# Recognition of a cichlid LRAT domain-containing protein by a minibinder

The starting design was a helical minibinder of 75 residues, directed at an LRAT domain-containing protein from Cichlidae.

Target sequence: SHLFYFQYTFGDIISFRRKCAKTKITYKHFAVYVGTKNLFGQGEDKDIFHRIYKPTDGKYCVFESLTNEGEHAKENYLDKKLTPSSQADIIKHIKVMANETHCGKYDLLLNNCEHLATYVRYGKAYFKQVCDNNIVLCLLVR

Starting design: NLSKEEIVKKIKENPDEAHDLYMEWKDTEDDKEIRKQFKEKFGLDLDIDKVIEAFSKFDPKGKSLKDFLIFLVLN

This is the structural model for those sequences.
């Protein structure tokens, strides 16, 4: 269908809407679009890169398929404040973080999915959701 | 019953496990077993109302989940 049209470009941050079961407040999970050209040897069907809190085969920074992640949208919210890295630098950032030594263990507040996505696109890690106490509470209590 | 200082020490000694069990606790609706595991390992019974209250006094900027857990114990 038309959902196959070009919604994302390499290096775009993608948000996935999540809902806190206890508070019903929505929050966002973040990933980076890496496309279907298999630039990292991950497989053509694995078109996002993100940090996950439950590791897969001991890895926290992983390539996965966008179609497995549910409702999503483009989320380049820092483009107005920061210059995105070049494609070559974004590739370098992903290669660095695909190494588990550099990715590090997921931390809900200090080393989460938003930190990875912003580091990859801009070269610096940001946690904008920390400015909304209701969202941070939702993340703490689900 | 451990003292607050002993609980903090246990969290500091095993912060990755504290993080992982906390993450499982917050994602589990029937939380009896996870609460038991957390209390056995760290001496703290996780309580949603106490977490909400502690967060109301906590500044999360620049802090890890370990930092919040220590704040929760001491406050």
């Amino acid at each position: 269908s038309h959902l196959f049209y070009f919604q994302y470009t390499f290096g775009d941050i993608i948000s996935f809407r999540r809902k806190c079961a206890k508070t019903k407040i929505t929050y966002k999970h973040f990933a980076v679009y890496v496309g279907t050209k298999n630039l990292f040897g991950q497989g053509e069907d694995k078109d996002i890169f993100h940090r996950i809190y439950k590791p897969t085969d001991g890895k926290y920074c992983v390539f996965e398929s966008l179609t497995n992640e549910g409702e999503h949208a483009k989320e380049n919210y820092l483009d107005k404040k920061l210059t995105p890295s070049s494609q070559a630098d974004i590739i370098k950032h992903i290669k660095v973080m695909a190494n588990e030594t550099h990715c590090g263990k997921y931390d809900l507040l200090l080393n989460n999915c938003e930190h990875l996505a912003t580091y990859v696109r801009y070269g610096k890690a940001y946690f904008k959701q920390v400015c909304d106490n209701n969202i941070v509470l939702c993340l703490l209590v689900r | 019953n451990l003292s607050k200082e002993e609980i903090v020490k246990k969290i500091k000694e095993n912060p990755d496990e504290a993080h992982d069990l906390y993450m499982e606790w917050k994602d589990t609706e029937d939380d009896k077993e996870i609460r038991k595991q957390f209390k056995e390992k760290f001496g703290l019974d996780l309580d949603i109302d106490k977490v909400i209250e502690a967060f109301s006094k906590f500044d999360p900027k620049g802090k890890s989940l370990k930092d919040f857990l220590i704040f929760l114990v001491l406050n």

The binder's second helix lay along the target's Lys105–Leu108 loop and reached Tyr53. Its fourth helix rested against the largely hydrophobic stretch from target Val136 to Val141, while its fifth helix and the preceding loop met target Asp107, Leu110 and Leu140.

All structures and binding outcomes described here were computed, with no experimental measurement behind them. Each mutant was made from, and compared with, the baseline, meaning the best design up to that point. Mutations always refer to the binder.

## Mutant 1: p.Ile48Gln/p.Phe55Tyr

In helix 4, Ile48 packed against target Lys22 and Val141, and Phe55 against target Asn133, Val136, Leu137 and Leu140. Following the two substitutions, the complex showed essentially unchanged predicted binding, and the baseline was kept. Gln48 still touched Val141, and Tyr55 still met Val136 and Leu140, which may have been enough to accommodate the added polarity.

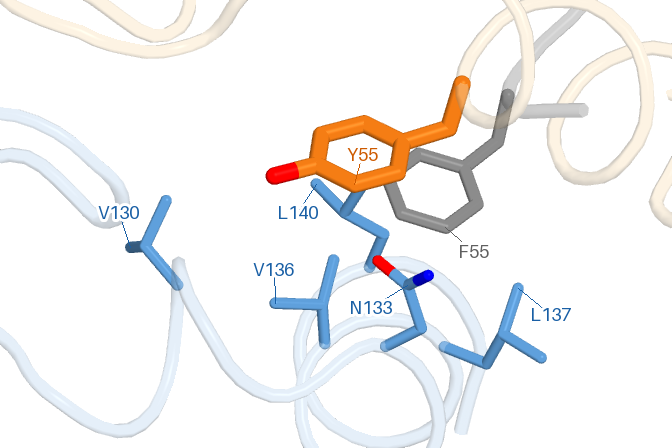
The p.Phe55Tyr site near target Val136, Leu137 and Leu140, with the old side chain gray, the new one orange and target residues blue. These views use one predicted model apiece and draw its polar contacts as dashes; a bond that most other predictions lack is treated as absent in the text.

## Mutant 2: p.Lys10Arg

Lys10, in helix 1, had no steady contact with the target. Our calculations indicated that p.Lys10Arg was about neutral toward complex formation, so it was not retained. Arginine preserved the positive charge and likewise stayed clear of the interface.

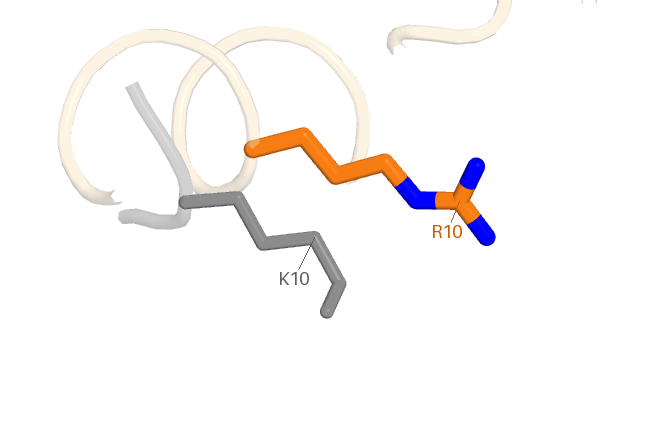
The p.Lys10Arg site, with no target residue close enough to be drawn.

## Mutant 3: p.Phe58Tyr/p.Leu65Val

Loop residue Phe58 grazed target Leu109, and the backbone of Leu65, in helix 5, hydrogen-bonded to target Asp107. Against the target, this variant was predicted to perform worse than the baseline. No reliable binding geometry emerged. The β-branched valine may have unsettled helix 5, but its effect could not be separated from that of the new hydroxyl at 58.

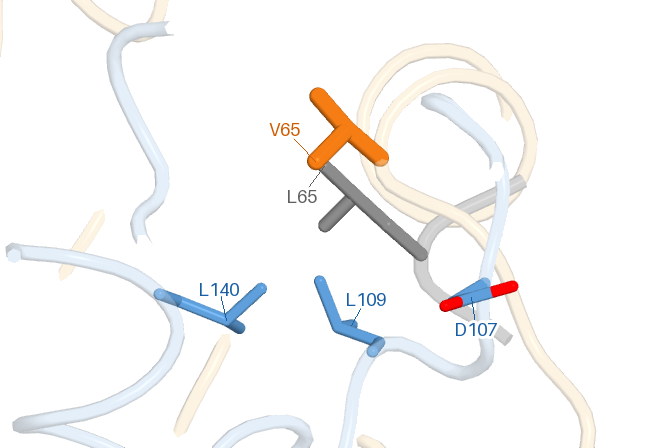
The p.Leu65Val site beside target Asp107, Leu109 and Leu140.

## Mutant 4: p.Lys26Glu/p.Phe68Glu

Lys26, in helix 2, lay against target Leu108 and Val141, while Phe68, in helix 5, rested on target Leu140. The computed verdict on this pair was poorer binding. The model could not place the binder with confidence. Both mutations brought carboxylates to hydrophobic surfaces, where shedding water would probably have been costly.

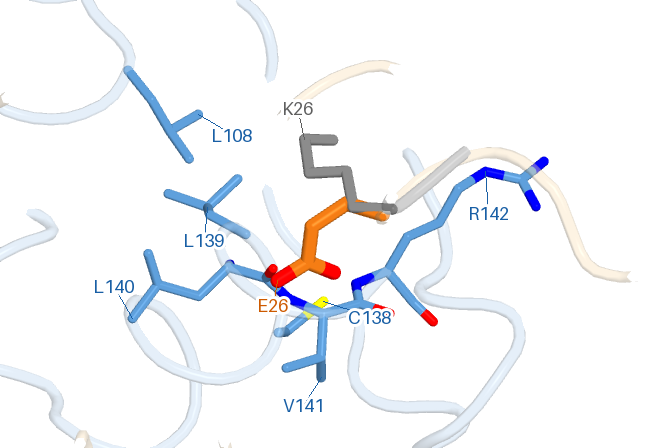
The p.Lys26Glu variant overlaid on the earlier pose, near target Leu108 and Cys138–Arg142.

## Mutant 5: p.Lys26Leu/p.Ile48Tyr

Lys26 again started against target Leu108 and Val141, and Ile48 against target Lys22 and Val141. For this variant, the predicted affinity improved, and it became the baseline. Leu26 packed on target Leu137 and Cys138 and formed a backbone-to-backbone hydrogen bond with target Lys22. Tyr48 lay against target Lys22 and Thr23, while binder Phe55 lost contact with target Leu140. Leucine plausibly suited the nonpolar patch better than lysine, though the gain belonged to the pair.

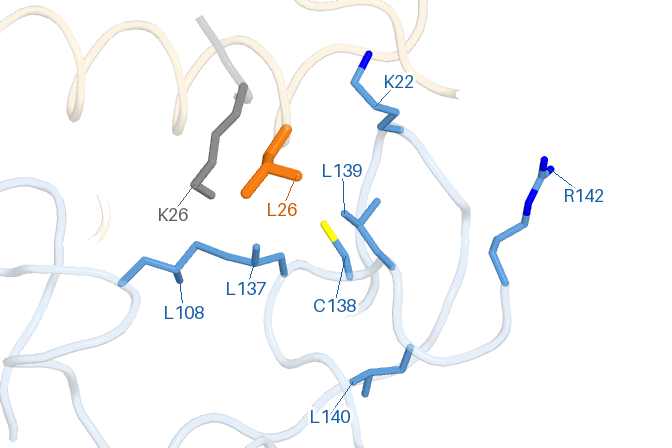
The p.Lys26Leu site among target Lys22, Leu108, Leu137 and Cys138.

## Mutant 6: p.Glu29Arg/p.Ser64Arg

Of these loop residues, Glu29 formed a salt bridge with target Lys24, and Ser64 touched target Leu110. According to the model, the two arginines likely diminished binding severely. The complex had no trustworthy pose. Charge repulsion at Lys24 and crowding at Leu110 were both plausible causes.

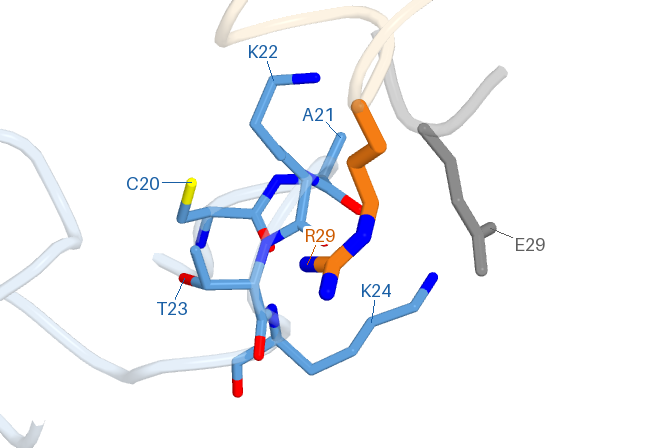
The p.Glu29Arg variant overlaid on the earlier pose, beside target Cys20–Lys24.

## Mutant 7: p.Met23Gln/p.Lys63Ala

Met23, in helix 2, packed against target Tyr53 and Leu108, whereas Lys63 only brushed target Leu109 and Leu110. Following these mutations, the complex showed greatly impaired predicted binding, and its arrangement became uncertain. A polar amide in place of methionine's nonpolar side chain seemed the likelier cause, although neither mutation was tested alone.

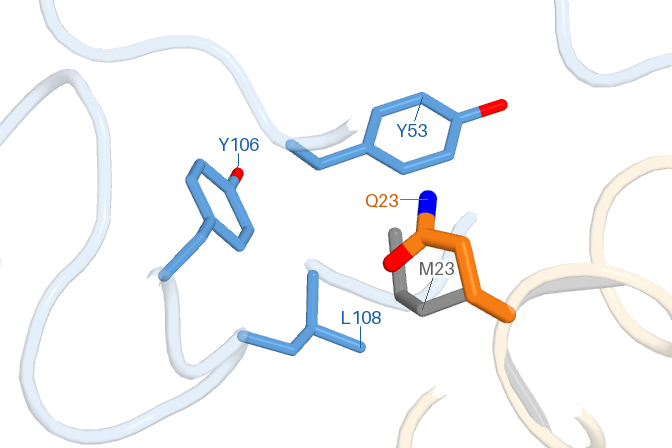
The p.Met23Gln variant overlaid on the earlier pose, near target Tyr53, Tyr106 and Leu108.

## Mutant 8: p.Tyr22Phe

In this baseline, Tyr22 of helix 2 lay against target Leu108 and Leu137. Our calculations indicated that p.Tyr22Phe favored complex formation, and it was carried forward. Phe22 made no steady target contact, so the contacts did not explain the gain. Removing a hydroxyl from leucine-rich surroundings may have helped.

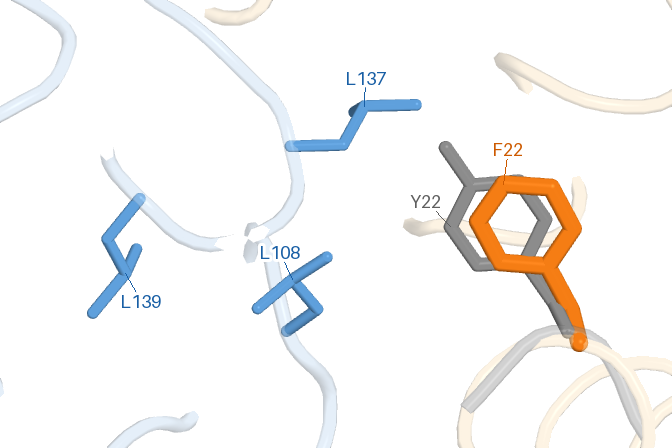
The p.Tyr22Phe site near target Leu108, Leu137 and Leu139.

## Mutant 9: p.Gly62Arg/p.Phe68Arg

Loop residue Gly62 lightly touched target Leu110, and Phe68 now only skimmed target Leu109. Against the target, this variant performed far worse than the baseline in the calculations. No dependable pose was found. Large cations were probably ill suited to these leucines, and losing a flexible glycine or an aromatic ring could also have disturbed the binder's fold.

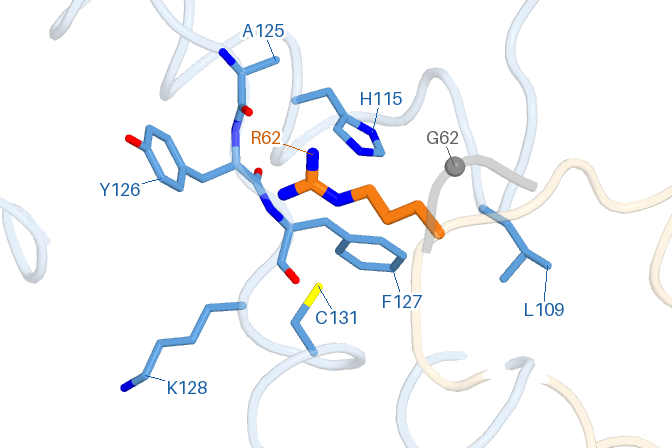
The p.Gly62Arg variant overlaid on the earlier pose, near target Leu109, His115 and Ala125–Lys128.

## Mutant 10: p.His19Asn

His19, in helix 2, hydrogen-bonded to the backbone of target Tyr106 and Leu108 and packed against target Tyr106 and Asp107. The modelled result of p.His19Asn was poorer binding. Asn19 scarcely reached Asp107, and a new contact between binder Phe55 and target Leu139 did not compensate. The shorter amide apparently could not span the backbone groups that the imidazole had linked.

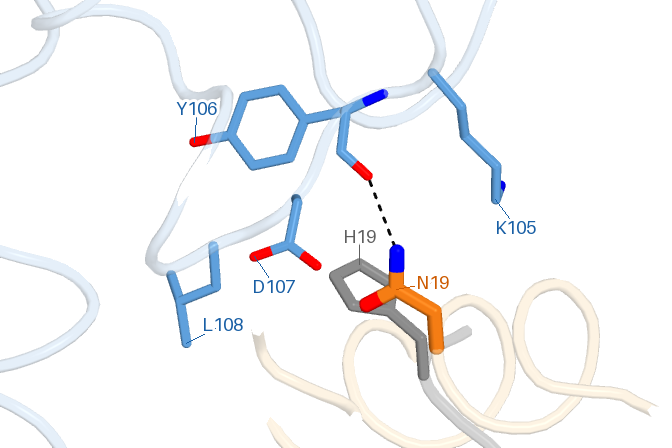
The p.His19Asn site against target Lys105–Leu108.

## Mutant 11: p.Glu29Arg

Glu29, still paired with target Lys24, was this time replaced alone. For the p.Glu29Arg variant, the predicted affinity declined steeply, and no convincing pose remained. The mutation was thus damaging without p.Ser64Arg, presumably because it exchanged a salt bridge for repulsion beside a lysine-rich part of the target.

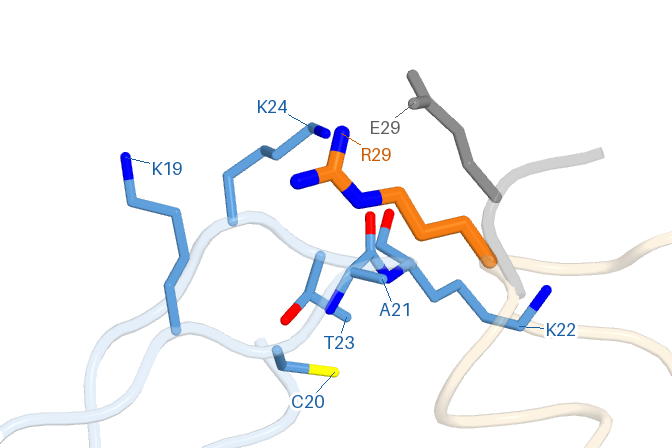
The p.Glu29Arg variant overlaid on the earlier pose, facing target Lys19–Lys24.

## Mutant 12: p.Leu26Glu/p.Tyr48Asp

Leu26 shared a backbone hydrogen bond with target Lys22, and Tyr48 packed on target Lys22, Thr23 and Arg142. From what the model showed, the acidic pair likely diminished binding. Glu26 lay against Arg142 without the former hydrogen bond, and Asp48 had no lasting target contact. Nearby positive charges evidently did not make up for the lost interactions.

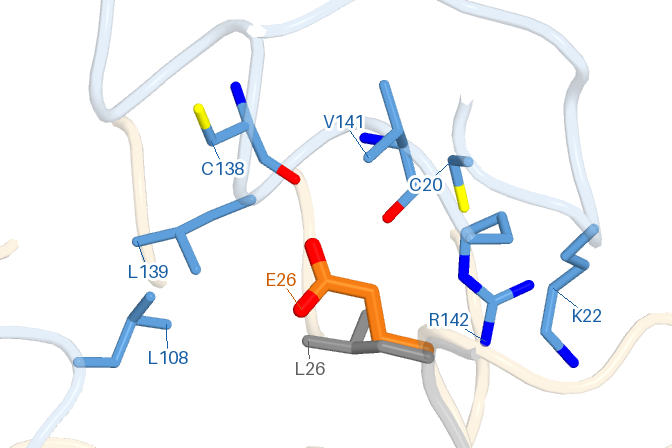
The p.Leu26Glu site near target Lys22, Cys138, Leu139 and Arg142.

## Mutant 13: p.Asp27Met

Asp27, in helix 2, had originally bonded to target Tyr53 and Arg142, but by now made only glancing contact with target Ala21 and Tyr53. Following p.Asp27Met, the complex showed improved predicted binding, and the mutant became the baseline. Met27 packed against target Tyr27, Tyr53 and Ile135, and binder Phe55 gained contact with target Leu139. A flexible nonpolar chain probably fitted this aromatic patch better than an unpaired carboxylate.

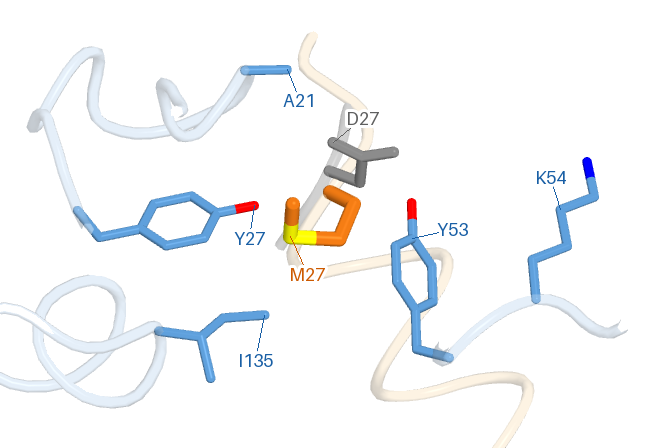
The p.Asp27Met site among target Ala21, Tyr27, Tyr53 and Ile135.

## Mutant 14: p.His19Asn

In the Met27 baseline, His19 retained its hydrogen bonds to the backbone of target Tyr106 and Leu108. Our calculations indicated that p.His19Asn disfavored complex formation here too. Asn19 merely brushed target Lys105 and Asp107. Binder Glu29 gained contact with target Ala21, while binder Phe22 lost one with target Leu139. The repeated result supported a need for histidine's reach and shape.

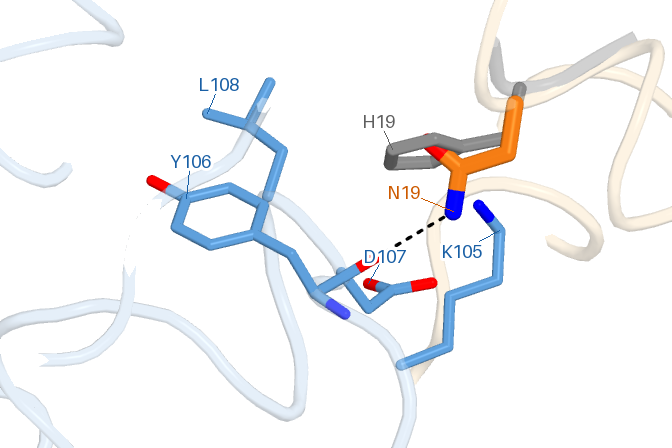
The p.His19Asn site alongside target Lys105, Tyr106, Asp107 and Leu108.

## Mutant 15: p.Ile34Val/p.Lys66Ala

Neither Ile34, in helix 3, nor Lys66, in helix 5, touched the target consistently. Against the target, this variant was predicted to perform better than the baseline, and both mutations were adopted. The new residues also stayed off the interface, and binder Ile52 lost contact with target Leu139. The contacts offered no explanation, though an effect on the binder's own fold was possible.

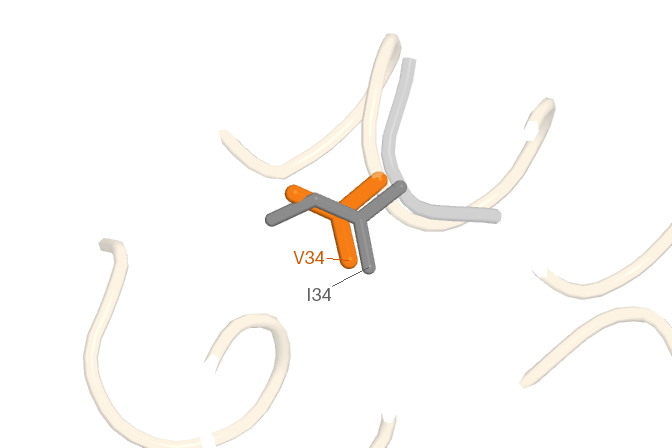
The p.Ile34Val site, with no target residue near enough to be shown.

## Mutant 16: p.Leu26Lys/p.Tyr48Ile

These mutations restored the starting residues. Leu26 now packed on target Cys138 and Leu139, while Tyr48 lay against target Lys22 and Thr23 and hydrogen-bonded to the backbone of target Cys138 and Val141. The computed verdict was much poorer binding. Lys26 still reached Cys138 and Leu139, as well as target Leu108, but Ile48 hardly touched Lys22 and Leu139. Binder His19 lost its bond to target Tyr106, and binder Met27 left target Ile135. The charge at 26 and the missing phenol at 48 may both have contributed.

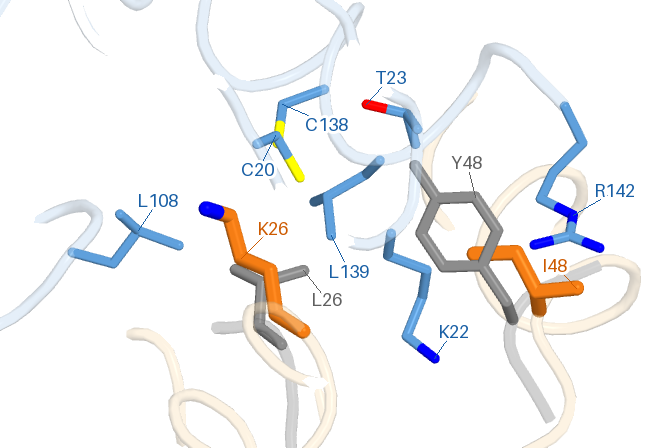
The p.Leu26Lys/p.Tyr48Ile sites near target Lys22, Thr23, Cys138 and Leu139.

## Mutant 17: p.Leu26Gln

Leu26, resting on target Cys138 and Leu139, was here changed alone. For the p.Leu26Gln variant, the predicted affinity fell sharply. Gln26 kept Cys138 and hydrogen-bonded to the backbone of Leu139, but binder His19 lost its bond to target Tyr106, and binder Met27 lost target Tyr53 and Ile135. Nonpolar packing at 26 therefore appeared to seat helix 2 in a way that the new hydrogen bond could not.

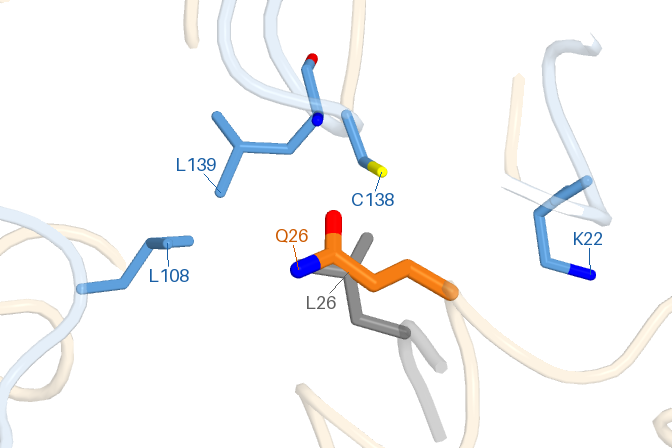
The p.Leu26Gln site near target Lys22, Leu108, Cys138 and Leu139.

## Mutant 18: p.Asp16Ser/p.Leu65Ile

Asp16, in helix 2, touched target Lys105, while Leu65 packed on target Leu108 and bonded through its backbone to target Asp107. According to the model, this pair likely weakened binding greatly. Both positions kept their contacts, and Ile65 added packing on target Asp107 and Leu109. However, binder His19 lost its bond to target Tyr106, and binder Met27 left target Tyr53. Removing the charge near Lys105 or introducing β-branching at 65 could have shifted the interface.

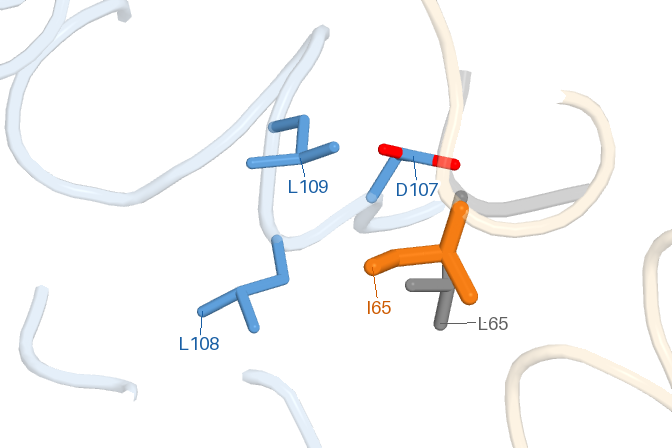
The p.Leu65Ile site against target Asp107, Leu108 and Leu109.

## The final design and the target's preferences

The best design was mutant 15, which carried p.Tyr22Phe/p.Lys26Leu/p.Asp27Met/p.Ile34Val/p.Ile48Tyr/p.Lys66Ala. It had a confidently modelled interface and was predicted to bind far better than the starting design.

Final design: NLSKEEIVKKIKENPDEAHDLFMEWLMTEDDKEVRKQFKEKFGLDLDYDKVIEAFSKFDPKGKSLADFLIFLVLN

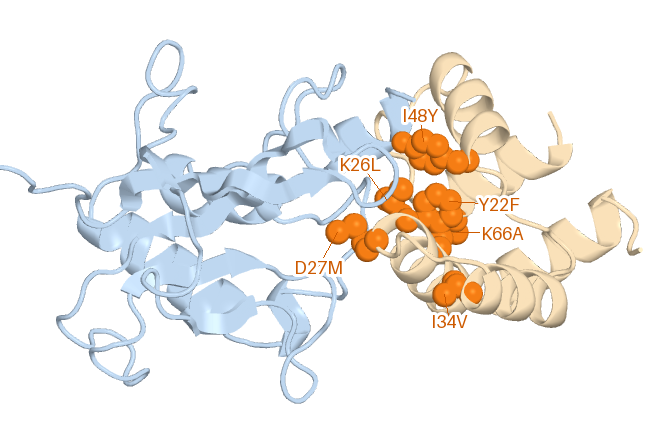
The whole final complex, with the target pale blue, the binder pale orange and side chains differing from the start as orange spheres.

The predictions favored a nonpolar face on binder helix 2, with Phe22 and Leu26 against target Leu139, Met23 on target Tyr53 and Leu108, and Met27 on target Tyr53 and Ile135. Single mutations supported the choices at 22, 26 and 27. Binder Phe55 extended this surface over target Leu109, Val136, Leu139 and Leu140, and binder Tyr48 combined packing with hydrogen bonds to the target backbone, although neither was tested alone.

Around this core, the calculations favored specific polar partners: binder His19 for the backbone of target Tyr106 and Leu108, and binder Glu29 for target Lys24. Binder Asp20 and Asp31 also formed salt bridges, with target Lys105 and Lys22 respectively, but were never varied.

The predictions argued most directly against asparagine at binder position 19, glutamine at 26 and arginine at 29. On evidence from paired mutations only, they also discouraged charge at 26 and 68, glutamine at 23, arginine at 62 and β-branching at 65.